Substitutions in a nanobody against a bacterial lactoylglutathione lyase-like lyase

Target, a bacterial lactoylglutathione lyase-like lyase: MENPSTLLVVHNLIVSRYFYVDILGLNIVEEHEDSLKLKSGSHNVFMFQGTMEATNYEHGYNSNSSLVLTVSNLDEKINELKSKGVVFVHKSPNENRWGRYAAFKDPSGIVNELMEFSPNK

Starting nanobody, numbered sequentially rather than by an antibody scheme: QVQLQESGGGLVQAGGSLRLSCAASGNEDAFAVMGWYRQAPGKEREFVAAIRKDGNTLYADSVKGRFTISRDNAKNTVYLQMNSLKPEDTAVYYCASRFGSYWGQGTQVTVSS

Computed backbone of the complex, before any changes:
């Protein structure tokens, strides 16, 4: 098993494309009538449109995995994305043994994360 | 704390035009992205158009070339100019902030054939 990818089932491909490409800066690799393939660095993100029922996401209840997007300066990226309308889940960043992170909601209610990794010396 | 109030809905014949307005008040961050969604009877709410504070716009394919979204940042007001209306445009139109984090109460648009 090699090279994991992420698959997101979203409410609307047009809105999610705008969010992930225009706001978050991911790159389009393939665009089809019913699907989208994006890239974040070397990581592939696939998108398909689902029904509202199939895309009723609640963080910590319905799903226990998240897309983690690496950033070089978490505080600056949070401020930038807030100015572009991104909704963050908590008032301030959290921290774990690997670094600082902040959870945000996409237009489908999927909760993903920005993470600034701690330096490994 | 965020309030969104739609106006401008009504009855119009096919081929006609309407202009919707959405007056917004509250938190400044909530107005970074404003937009319109619509819901026809028996259907799921669907995206129509969105506009950022910098003027960048996005449209659903079904309305491209017929609808124009715009905003007046000084008035915190977003507009939807709807031209060449079709019966399938009949729906309740909702103003939305931050991709649907906040919704207005909706305004009915009915397009008769």

All structures and binding outcomes here were predicted by computation, and none was measured in an assay.

1. Introduced into the binder, phenylalanine 99 to tyrosine lowered the predicted affinity. Neither this CDR3 mutant nor the starting nanobody could be placed reliably on the target, so contacts could not explain the cost of the added hydroxyl. The starting design remained the parent sequence.

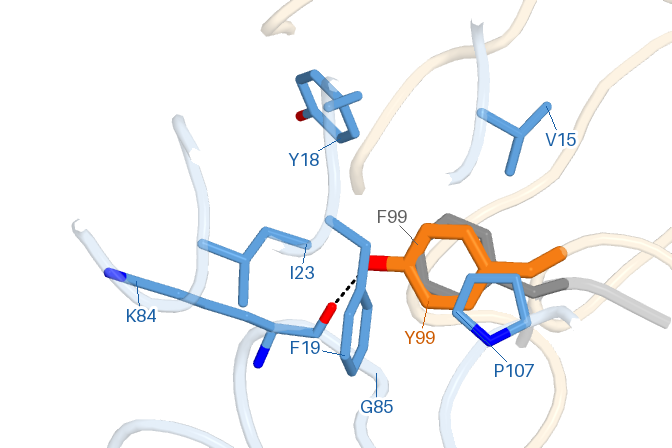
Phenylalanine 99 to tyrosine, with the old side chain gray, the new one orange, and target residues including Val15, Tyr18 and Phe19 blue. The close-ups each come from a single predicted structure, whose polar contacts are dashed; the description keeps to bonds found in a majority of the models.

2. Upon substitution of aspartate 29 to phenylalanine and serine 101 to alanine, the complex was predicted to form more readily. The binder now took up a defined position, with Phe29 in CDR1 against the target's helical Lys82 and Ser83, and Ala101 in CDR3 grazing target Val87. Trading polar groups for nonpolar surface may have helped, though neither substitution was tested alone. Both were carried forward.

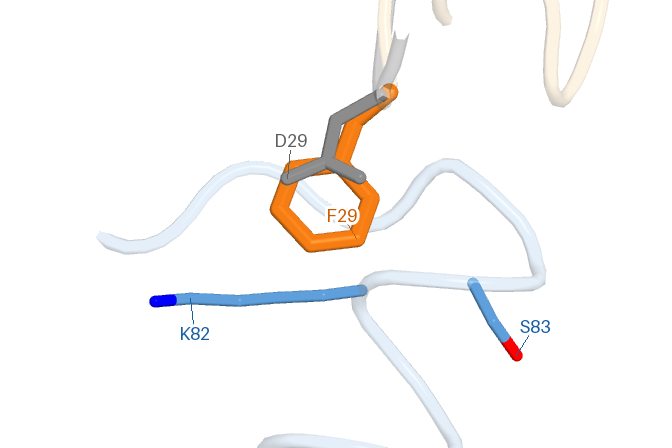
Aspartate 29 to phenylalanine, beside target Lys82 and Ser83.

3. Arginine 98 to asparagine in the binder, compared with the parent sequence, produced tighter modelled binding. Both side chains lay against the target's loop residues Gly85 and Val87, so the contacts did not account for the gain. A short, neutral amide may have suited this uncharged patch better than a long, charged chain. Asn98 was kept.

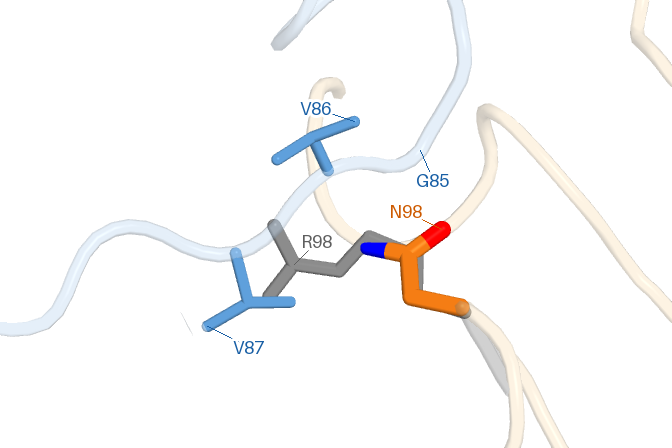
Arginine 98 to asparagine, with target Gly85, Val86 and Val87.

4. In the binder's CDR1, alanine 32 to tyrosine weakened predicted binding. Tyr32 met target Ser83 and Lys84, just as alanine had. The much larger side chain found no new partner and may have crowded the end of that helix. Ala32 stayed.

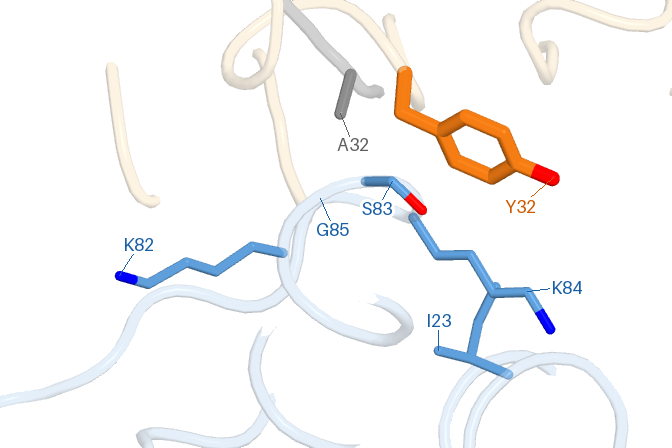
Alanine 32 to tyrosine, near target Lys82, Ser83 and Lys84.

5. With leucine 58 changed to aspartate, the binder was expected to bind far less readily. Leu58 in CDR2 had rested on Ile14 and Tyr18 of a target helix, whereas the mutant had no dependable placement. A carboxylate is costly to strip of water, which probably made it a poor match for this largely nonpolar surface. The mutant was dropped.

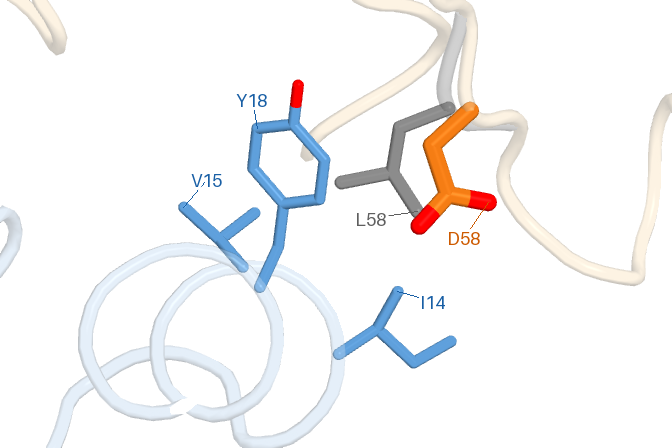
Leucine 58 to aspartate, laid onto the earlier design's pose, with target Ile14, Val15 and Tyr18.

6. Once leucine 58 to valine was introduced, the binder was predicted to bind about as before. The shorter valine still reached target Tyr18 but no longer Ile14. This suggested that nonpolar character mattered more here than leucine's full reach. With no clear gain, the parent sequence kept Leu58.

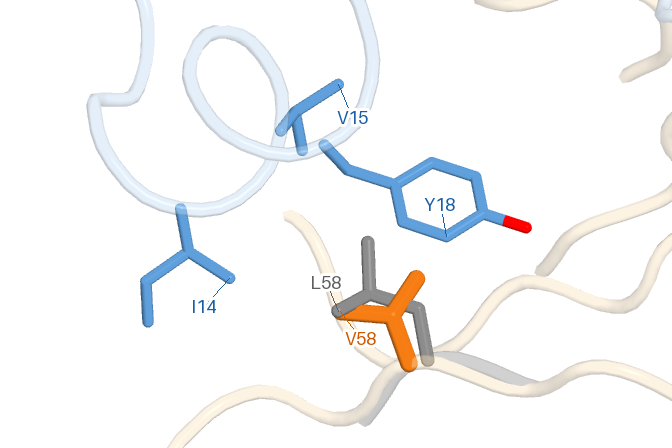
Leucine 58 to valine, with target Ile14, Val15 and Tyr18.

7. Valine 33 to leucine, placed in the binder's CDR1, improved the computed affinity. Val33 had only brushed target Lys84 and Gly85, and leucine added an equally faint touch on Tyr18. Elsewhere, binder Arg52 came to lie against target Lys84, while binder Glu44 lost its hydrogen bond to the backbone of target Met52. The benefit may have come from a small resettling of the interface. Leu33 entered the parent sequence.

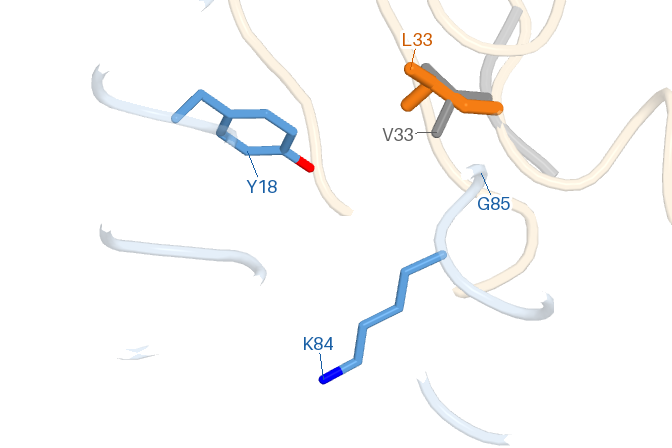
Valine 33 to leucine, near target Tyr18, Lys84 and Gly85.

8. Upon substitution of leucine 58 to arginine, the modelled complex formed far less readily. Arg58 kept contact with target Tyr18 and made a salt bridge to Asp22, but it left Ile14 and came close to the target's positively charged Arg17. Binder Phe47 picked up target Ile14, and binder Asn56 stopped packing against Tyr18. Repulsion and the loss of a nonpolar side chain apparently outweighed the salt bridge. Both charges had now fared badly here, and Leu58 stayed.

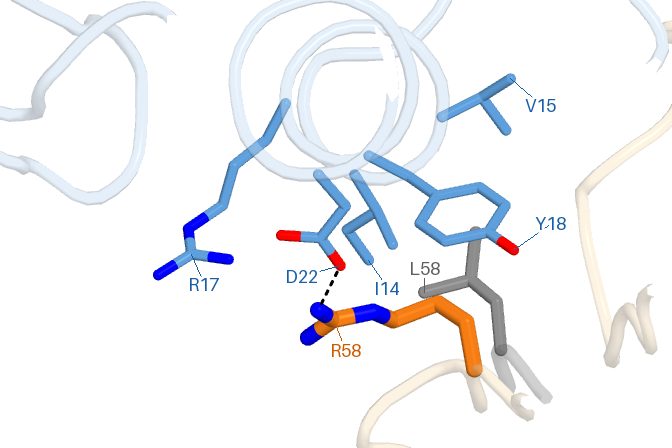
Leucine 58 to arginine, with target Ile14, Arg17, Tyr18 and Asp22.

9. Alanine 32 to tyrosine, tried again in the parent sequence that now carried Leu33, produced far looser predicted binding. Alanine had sat against target Ser83 and Lys84, but this mutant could not be positioned with confidence. The result again suggested little room for a ring, and the substitution was discarded.

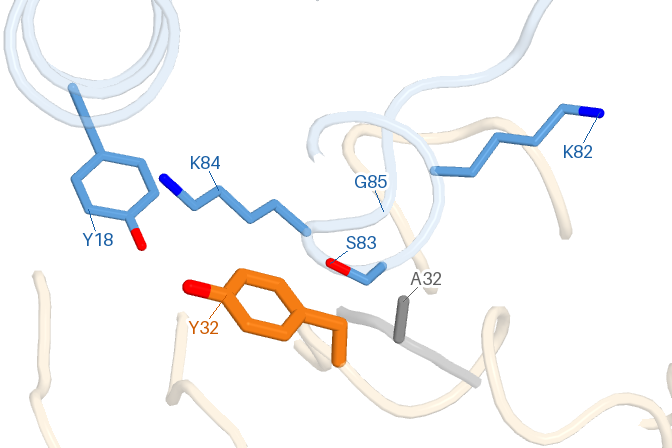
Alanine 32 to tyrosine, with target Tyr18, Ser83 and Lys84.

10. In the binder's CDR3, phenylalanine 99 to valine greatly weakened computed binding. The phenyl ring had nestled among target Val15, Tyr18, Phe19, Ile23, Gly85 and Pro107, a mostly hydrophobic pocket. With valine, no reliable complex emerged, probably because the small, branched side chain could not fill that space. Phe99 was retained.

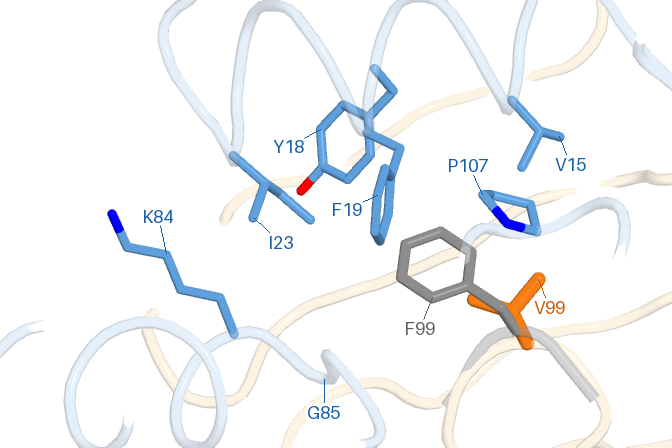
Phenylalanine 99 to valine, laid onto the earlier design's pose, among target Val15, Tyr18, Phe19, Ile23 and Pro107.

11. Carrying leucine 33 to tryptophan, the binder was predicted to bind less readily. Despite its size, tryptophan only skimmed the target, exchanging Gly85 for Val15 while staying near Tyr18 and Lys84. Binder Phe29 gained target Ser83, and binder Glu44 gained target Thr51 and the backbone hydrogen bond to Met52. However, binder Ala32 lost target Ser83, and binder Arg52 parted from Lys84. The bulky indole may have shifted the binder without seating itself. Leu33 stayed.

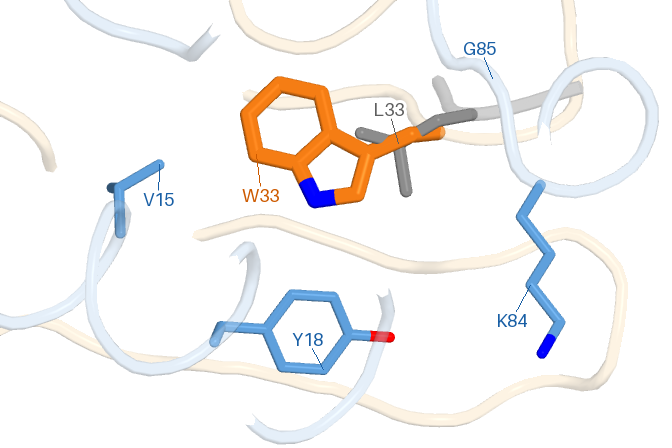
Leucine 33 to tryptophan, near target Val15, Tyr18, Lys84 and Gly85.

12. Once phenylalanine 99 to tyrosine was made in the current parent sequence, the binder was expected to bind far more loosely. Tyr99 still met target Val15, Phe19, Gly85 and Pro107 but lost Tyr18 and Ile23. Binder Arg52 and Asn56 also stopped packing against target Lys84 and Tyr18, respectively, although binder Glu44 regained its bond to Met52. The pocket seemed to accommodate the polar hydroxyl poorly, in keeping with the first mutant, and Phe99 remained.

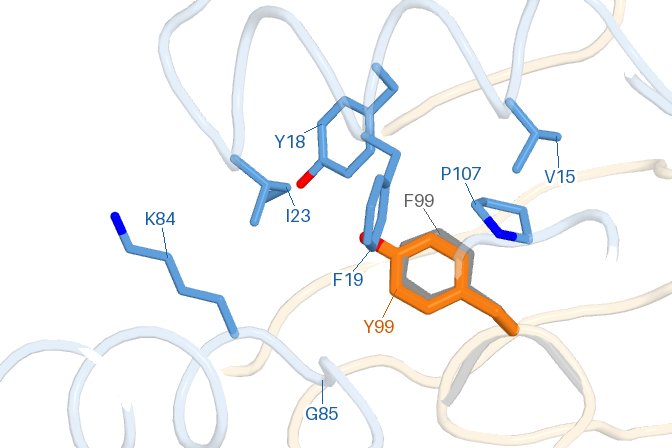
Phenylalanine 99 to tyrosine, among target Val15, Tyr18, Phe19, Ile23 and Pro107.

13. Introduced into the binder's CDR2, arginine 52 to threonine compromised the predicted affinity. Arg52 had hydrogen-bonded to target Tyr18 and lain against Lys84 despite their like charges, while threonine merely rested on Tyr18. Binder Asn56 lost both its hydrogen bond and its packing with Tyr18, and binder Ala32 lost target Ser83, though binder Glu44 recovered its bond to Met52. The hydrogen bonds around Tyr18 were probably worth more than relief from the repulsion. Arg52 was kept.

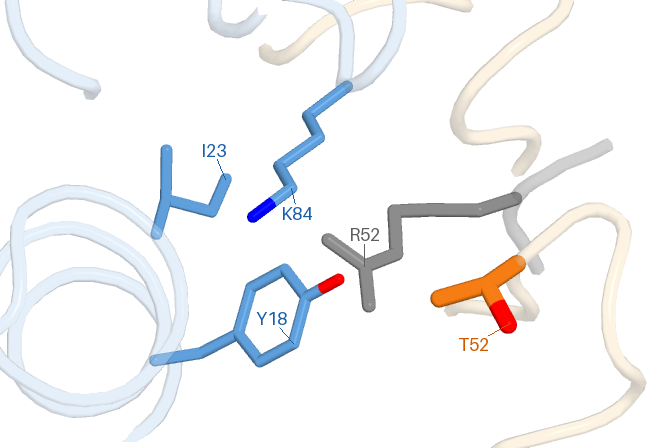
Arginine 52 to threonine, with target Tyr18, Ile23 and Lys84.

14. Upon substitution of phenylalanine 29 to aspartate and alanine 32 to histidine, the complex was computed to form less readily. Phe29 had leaned on target Lys82, whereas the restored aspartate made no lasting contact. His32 met target Lys82 and Ser83 in place of alanine's Ser83 and Lys84, and binder Asn56 no longer packed against target Tyr18. Either the lost ring at 29 or the added bulk at 32 could have been responsible. Neither substitution was carried forward.

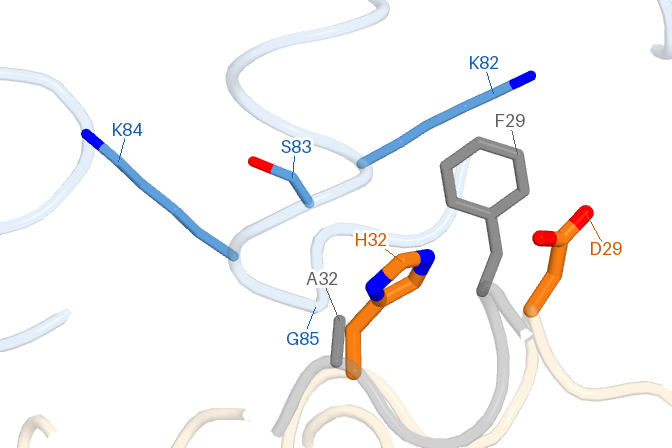
Phenylalanine 29 to aspartate and alanine 32 to histidine, beside target Lys82, Ser83 and Lys84.

15. Phenylalanine 31 to leucine in the binder, set against the parent sequence, produced tighter predicted binding. Neither side chain touched the target consistently, and the only contact gained was between binder Phe29 and target Ser83. The effect was presumably indirect, perhaps through the shape of CDR1, but the contacts did not establish a cause. Leu31 was adopted.

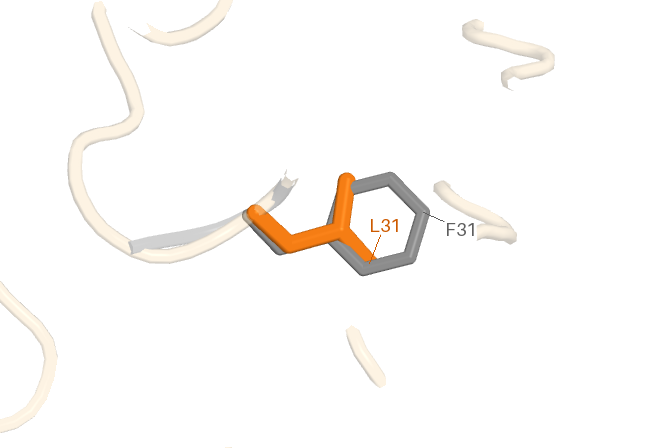
Phenylalanine 31 to leucine, with no target residue close enough to be drawn.

16. In the binder's CDR3, asparagine 98 to isoleucine sharply weakened modelled binding. Asn98 had lain against target Gly85 and Val87, while the mutant found no convincing placement. Since both arginine and asparagine had allowed a defined complex, this position may have needed a polar side chain, or one unbranched near the backbone. Asn98 stayed.

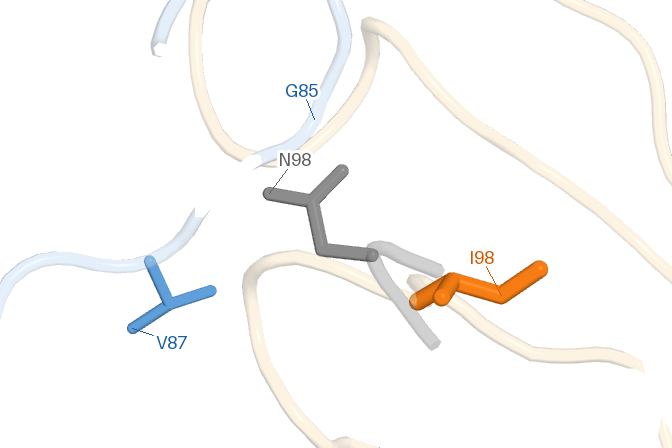
Asparagine 98 to isoleucine, laid onto the earlier design's pose, with target Gly85 and Val87.

17. Bearing arginine 52 to isoleucine and alanine 101 to phenylalanine, the binder was predicted to bind far less readily. Phe101 made fuller contact with target Val87 than alanine had. Ile52 rested on target Tyr18 but gave up arginine's hydrogen bond to it and the contact with Lys84, and binder Asn56 again lost its hold on Tyr18. This resembled the threonine mutant, although a cost from Phe101 could not be excluded. Both substitutions were dropped.

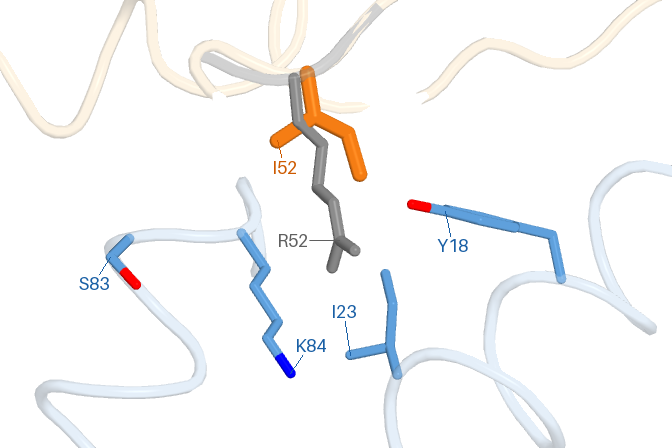
Arginine 52 to isoleucine, with target Tyr18, Ile23, Ser83 and Lys84.

The best design was mutant 15, which combined Phe29, Leu31, Leu33, Asn98 and Ala101. Its predicted binding was far better than that of the starting nanobody, and its interface was modelled with moderate confidence.

Final sequence: QVQLQESGGGLVQAGGSLRLSCAASGNEFALALMGWYRQAPGKEREFVAAIRKDGNTLYADSVKGRFTISRDNAKNTVYLQMNSLKPEDTAVYYCASNFGAYWGQGTQVTVSS

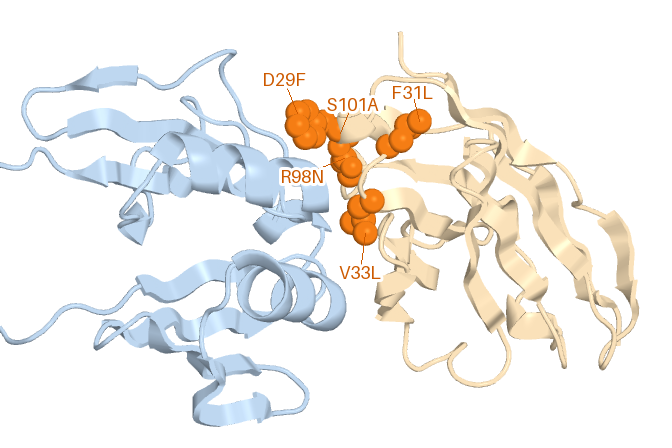
The whole final complex, with the target pale blue, the binder pale orange, and side chains that differ from the start as orange spheres.

The predictions favored a binder anchored by phenylalanine at 99, in the target pocket formed by Val15, Tyr18, Phe19, Ile23, Gly85 and Pro107. They also favored surrounding target Tyr18, with hydrogen bonds from binder Arg52 and Asn56 and a nonpolar leucine or valine at 58. The binder's framework residues Phe47 and Glu44 rested on target Val15 and Met52, respectively, but were never varied.

Along the target's stretch from Lys82 to Val87, the preferred binder side chains were a small alanine at 32, a medium-sized leucine at 33 and a short, polar asparagine at 98. Leucine at 31 helped without steady contact, while Phe29 and Ala101 were favored as a pair. The predictions argued against either charge at 58, valine or tyrosine at 99, large rings at 32 or 33, isoleucine at 98, and substitutions at 52 that sacrificed the hydrogen bonds to target Tyr18.